# A Minibinder Against a Fish C-Type Lectin Domain

The target is a C-type lectin domain-containing protein from the Percomorphaceae, a large group of bony fishes.

Target sequence: MDVVRWRAGDQVFLGIRAIVVGEEKTWEEALEYCREHHDDLASVVSETEMMLIQRELRKHNTTEHVWIGLRFLSQDWLWVDGQEMDYEAWGEGGKPLCPHPKMKCGALQVTGGSLSVWEAHDCEERRNFICY

The binder is a helical protein of 94 residues.

Starting design: QSLLEAYEELIGALFRKFQPNPSPEEIKAFARKFWPLWRKTADYNLNDPAERAKFKQAYFDLGKEFGFSDEDAAKFADLILEAQIEFQAELRAQ

The site on the target combines a largely hydrophobic loop, Val12 to Ile16, with a polar stretch, Ser43 to Glu49, that leads into a helix bearing Met51, Leu52 and Arg55. All structures and binding effects described here come from computation, not measurement. Each mutant is compared with the template, the best design up to that point.

## S2D/L3F/F87R

S2D/L3F/F87R on the target: a predicted impairment. No reliable pose emerges. In the template, binder Leu3 lies against target Arg17 and Tyr132, and binder Phe87 covers target Phe13, Leu14 and Gly15. A charge on that nonpolar patch may be costly, though the other edits could contribute.

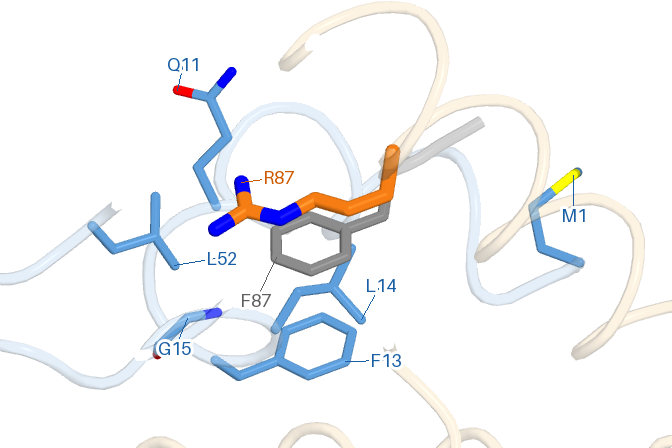
F87R near target Phe13, Leu14 and Gly15, with the old side chain gray, the new one orange and target residues blue. Only one of the repeated predictions is pictured each time, with dashes for its possible hydrogen bonds; the text goes by what most predictions agree on, which may be fewer bonds.

## F34V/R39A

Here F34V/R39A is examined. Predicted binding is greatly diminished, and the placement becomes uncertain. Binder Phe34 has no steady contact, but Arg39, in helix 2, hydrogen-bonds to target Ser43 and forms a salt bridge with Glu49. Alanine can do neither, making R39A the likelier cause.

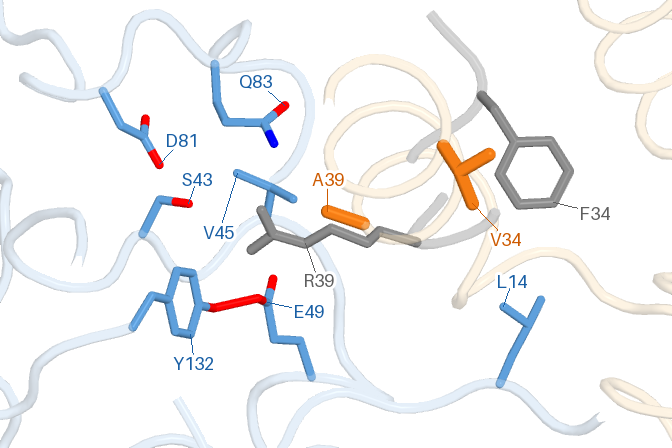
F34V/R39A with target Leu14, Ser43, Val45 and Glu49.

## K17R/R39E

The computed effect of K17R/R39E is strongly negative, with no dependable pose. Binder Lys17 only grazes target Gln11. Glutamate at 39 would face target Glu49, presumably turning attraction into repulsion.

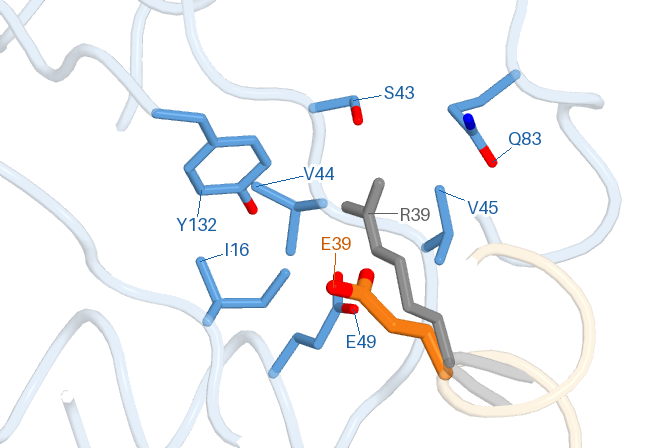
R39E, overlaid on the template's pose, near target Ser43 and Glu49.

## I11V/W38L/D43T

The model suggests that I11V/W38L/D43T leaves affinity lower, and it cannot place the mutant securely. Binder Ile11 makes no lasting contact, whereas Trp38 covers target Phe13 and Leu14. Binder Asp43, in a loop, hydrogen-bonds to the backbone of target Glu47 and Thr48, a natural role for a carboxylate at the start of a helix. Either loss could matter.

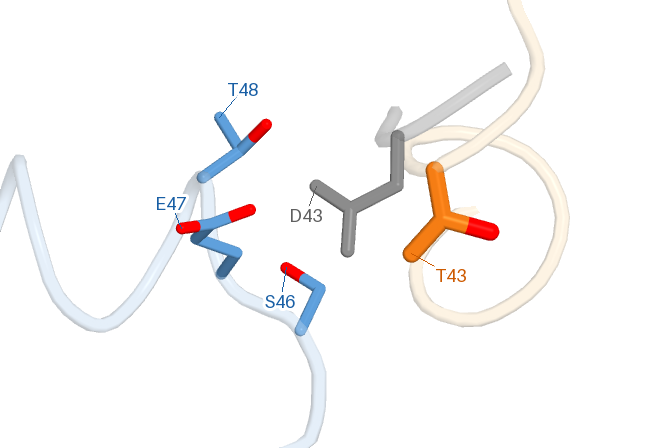
D43T, overlaid on the template's pose, beside target Ser46, Glu47 and Thr48.

## E86A

E86A on the target: a probable wash, as modelled. Binder Glu86, in helix 4, has no steady partner and alanine merely brushes target Trp6, so little changes. The template stays.

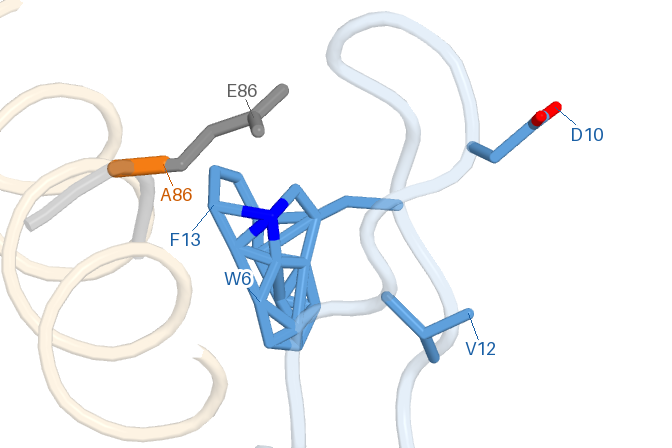
E86A near target Trp6 and Val12.

## W35R/D43E/E86A

W35R/D43E/E86A sharply diminishes predicted binding and leaves the pose unresolved. Since E86A alone is neutral, suspicion falls on its companions. Arginine replaces a binder ring resting on target Leu14 and Ile16, and glutamate may overshoot the hydrogen bonds of Asp43.

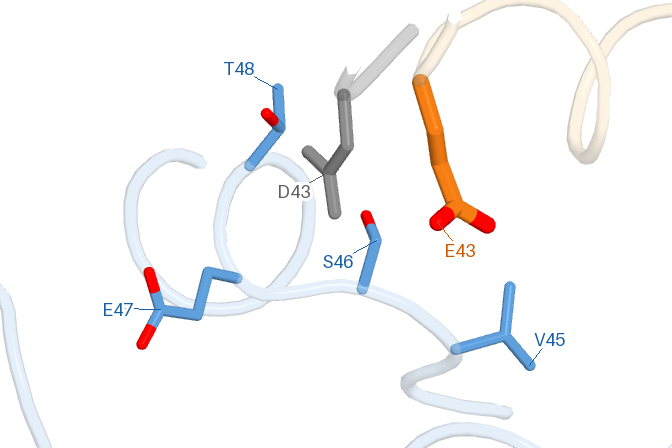
D43E beside target Ser46, Glu47 and Thr48.

## L10A

The effect of L10A on predicted binding is positive. Binder Leu10, in helix 1, presses against target Val4, Trp6 and Phe13, while alanine just reaches Val12 and Leu14. Less bulk may let the target loop settle against the helix. This mutant becomes the template.

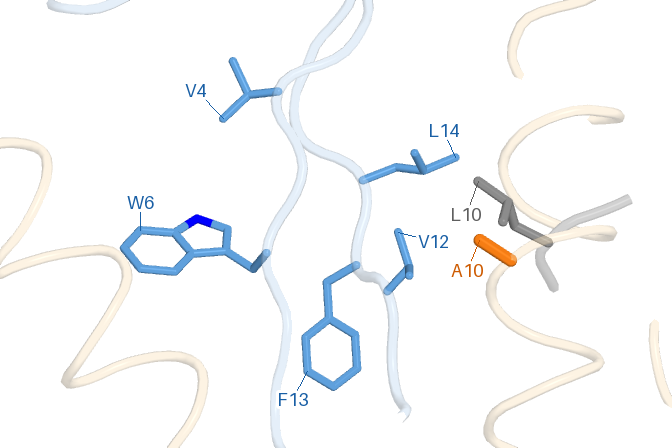
L10A among target Val4, Trp6, Val12, Phe13 and Leu14.

## R39K/L79Q

The model suggests that R39K/L79Q lowers affinity, and no trustworthy pose results. Lysine keeps the charge of binder Arg39 but lacks the branched guanidinium that can engage target Ser43 and Glu49 together. Glutamine also makes polar the binder side chain resting on target Ala8, so the cause is ambiguous.

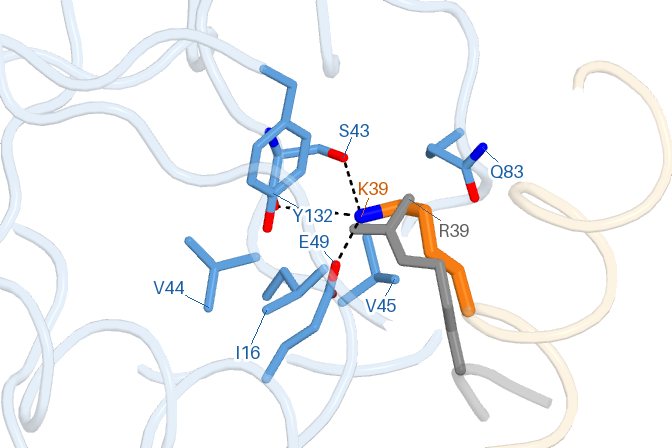
R39K near target Ser43, Val45 and Glu49.

## L14A/D43E

L14A/D43E on the target: a large predicted impairment. The binder's position becomes doubtful. Alanine shortens binder Leu14, which meets target Gln11 and Phe13. D43E again accompanies a steep fall, hinting that length matters beside target Thr48.

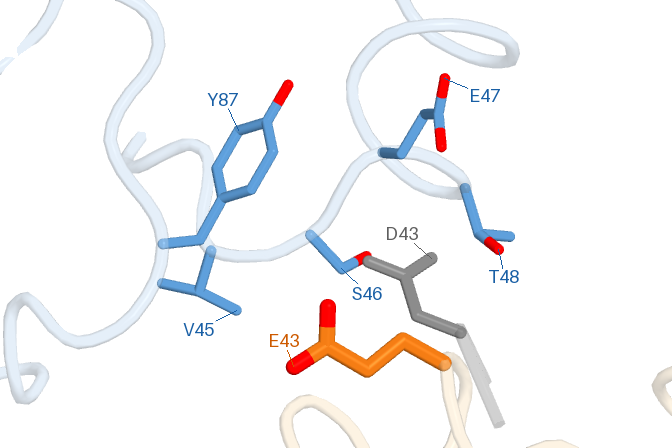
D43E with target Val45, Ser46, Glu47 and Thr48.

## A13I/W35L

Here A13I/W35L is examined. Modelled binding is enhanced, and both edits enter the template. Binder Ile13 reaches target Trp6, while Leu35 only skims Gly15 and Ile16, giving up the tryptophan's packing on Leu14. Binder Tyr7 gains a hydrogen bond to the target Gly15 backbone, although Lys40 loses its salt bridge to target Asp86. The interface seems to resettle, and neither edit can be credited alone.

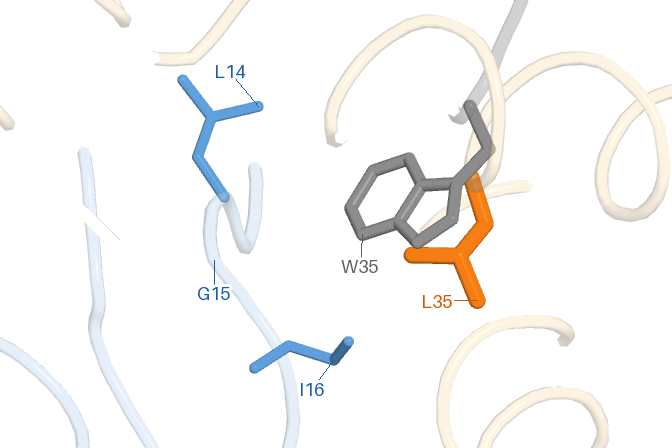
W35L beside target Leu14, Gly15 and Ile16.

## Y7K

The computed effect of Y7K is severely negative, with no convincing pose. Binder Tyr7 both lies against target Gly15 and hydrogen-bonds to its backbone. Glycine leaves the main chain accessible to a flat ring, a fit that flexible, charged lysine probably cannot reproduce.

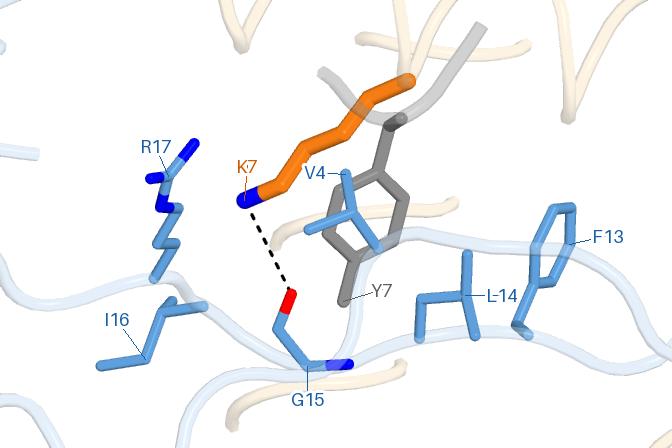
Y7K near target Phe13, Leu14 and Gly15.

## I13A/L14P

The model suggests that I13A/L14P leaves affinity higher, so the mutant is carried forward. Binder residue 13 reverts to alanine and leaves target Trp6. Pro14 only brushes Gln11, where leucine lay on Trp6 and Val12. These losses do not explain the gain, though proline may reshape helix 1, and binder Ser2 now meets target Asp39.

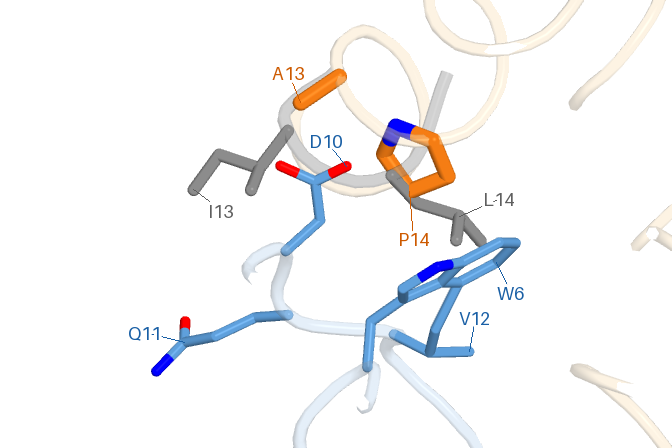
I13A/L14P near target Trp6, Gln11 and Val12.

## R39S/F87Y/R92L

R39S/F87Y/R92L on the target: a major predicted impairment. No firm pose is found. Serine is too short and uncharged to replace binder Arg39 at target Glu49. Tyrosine adds a hydroxyl where binder Phe87 nestles among target Val4, Leu14 and Leu52. Binder Arg92, barely reaching target Met51, seems less important.

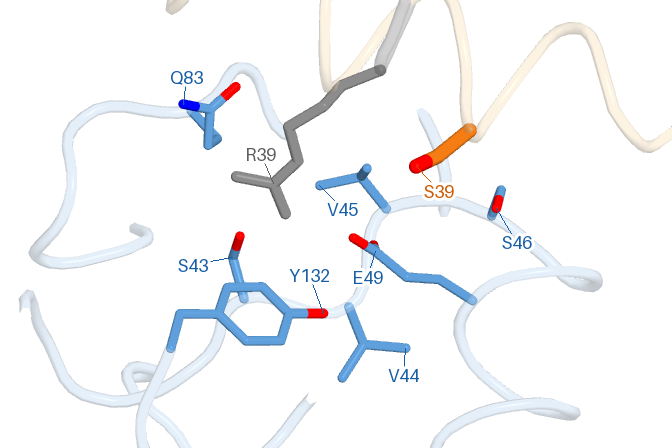
R39S near target Ser43, Val45 and Glu49.

## Y7T/R39Y/I80F

Here Y7T/R39Y/I80F is examined. Predicted binding is much diminished, and the pose shifts. Binder Tyr39 hydrogen-bonds to the backbone of target Gly15 and Ile16, abandoning Ser43 and the Glu49 salt bridge. Binder Thr7 loses target Phe13 and Gly15, and Phe80 loses Val12. The new bonds apparently cannot compensate.

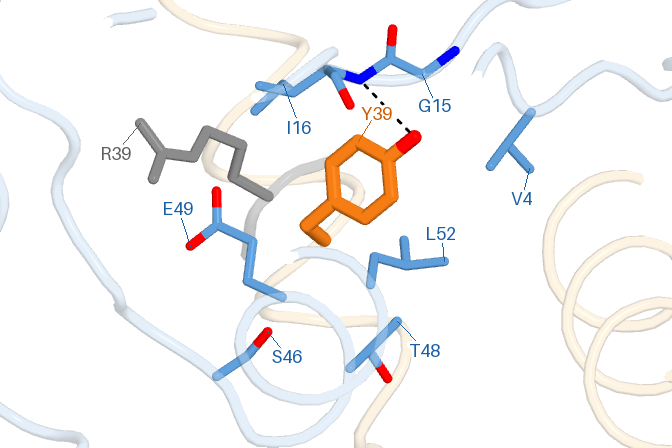
R39Y with target Gly15, Ile16, Glu49 and Leu52.

## L4T/E86D/L91I

The effect of L4T/E86D/L91I on modelled binding is strongly negative. Binder Thr4 gains a backbone hydrogen bond to target Asp39, Asp86 stays peripheral, and Ile91 adds target Thr48 and Arg55 to Met51 and Leu52. These contacts do not explain the fall, though binder Trp38 does lose its packing on target Gly15 and Thr48.

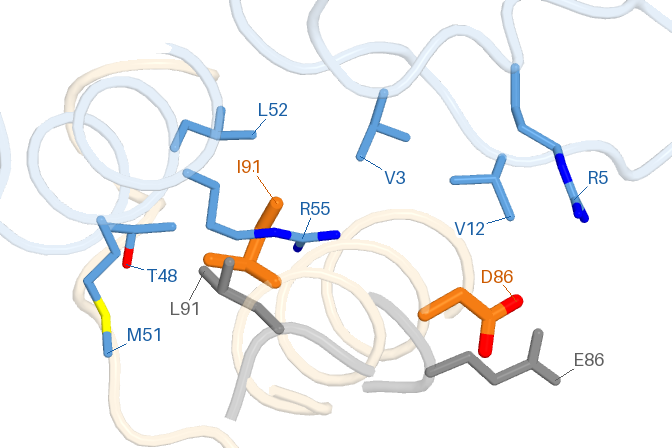
E86D/L91I with target Val12, Thr48, Met51, Leu52 and Arg55.

## E9D/I11M/P36N

The model suggests that E9D/I11M/P36N raises affinity, and all three edits join the template. Binder Met11 reaches target Phe13, where isoleucine had no steady contact, and flexible methionine suits an aromatic face. Binder Asp9 has no regular partner, and Asn36 grazes target Gln83. Binder Ala6 also gains Phe13, while Ser2 and Leu4 hydrogen-bond to target Asp39. Better seating of helix 1 is plausible, but no edit is isolated.

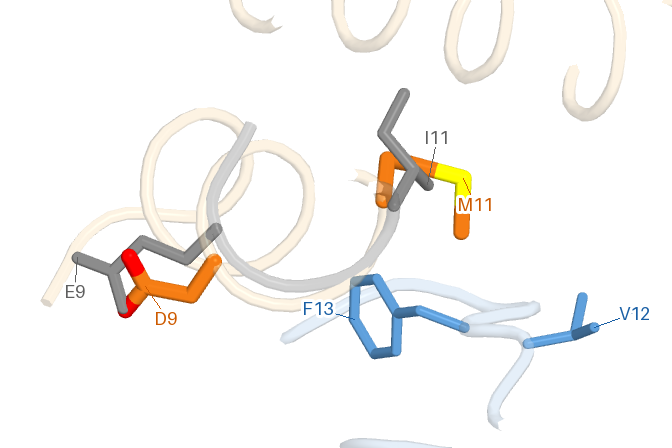
E9D/I11M near target Val12 and Phe13.

## P14L/A83G

P14L/A83G on the target: a predicted impairment. The restored binder Leu14 finds no steady contact, and Gly83 lacks the methyl group that rested on target Val12. The binder's N-terminus also lets go of target Arg17 and Asp39.

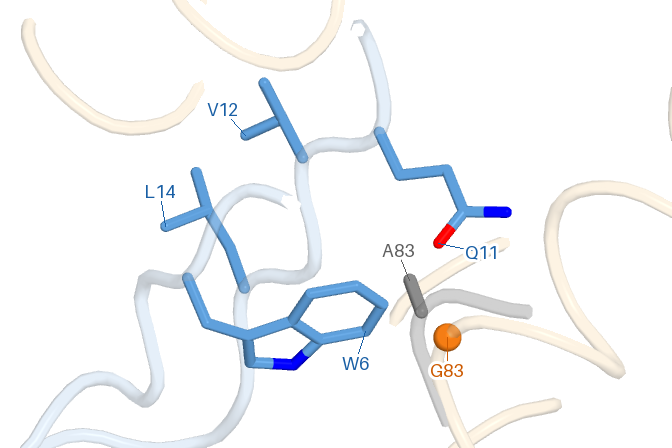
A83G near target Trp6, Gln11 and Val12.

## G12A/P14L

Here G12A/P14L is examined. Expected binding is diminished. Binder residue 12 has no lasting contact in either form, and Leu14 only skims target Val12. Despite added packing on target Leu14 and Ile16, binder Gln1 again loses target Arg17, and Ala6 leaves Phe13. This recurrence suggests that Pro14 helps position helix 1.

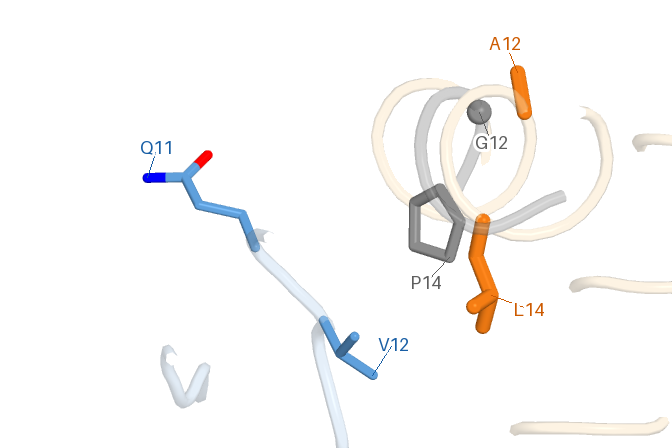
G12A/P14L near target Gln11 and Val12.

## The Resulting Design

The best design carries E9D/L10A/I11M/L14P/W35L/P36N. It is predicted to bind far better than the starting design, with a confidently modelled interface.

Final design: QSLLEAYEDAMGAPFRKFQPNPSPEEIKAFARKFLNLWRKTADYNLNDPAERAKFKQAYFDLGKEFGFSDEDAAKFADLILEAQIEFQAELRAQ

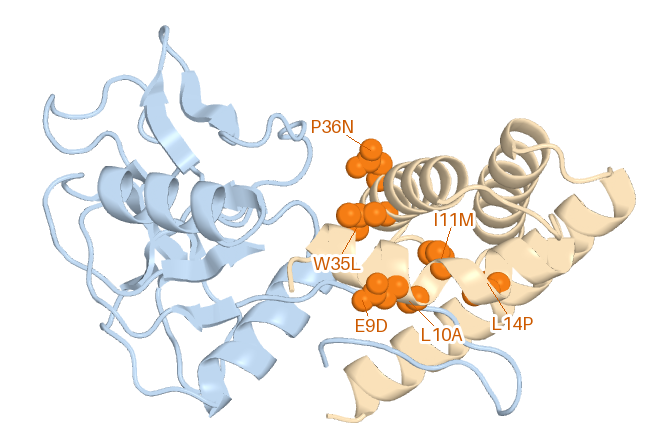
The final complex, with the target pale blue, the binder pale orange and side chains that differ from the start as orange spheres.

## What the Target Wants

On the target's polar stretch, the predictions favor binder Arg39 against Ser43 and Glu49, and the short carboxylate of binder Asp43 against Glu47 and Thr48. Every replacement of either fares worse, although always alongside other edits.

At the hydrophobic loop they favor binder Tyr7 on target Gly15, with Trp38 and Phe87 covering target Leu14. Target Phe13 is best served by a small residue at binder position 10, and apparently by methionine at 11. Proline at 14 and leucine at 35 accompany gains, while binder Leu91 covers target Met51 and Leu52.

The predictions argue against lysine at 7, a return to leucine at 10, and, less certainly, charges at 35 or 87 and leucine in place of Pro14. Extra contact alone is a poor guide, since helix 1 appears to fit this target better with less bulk in places.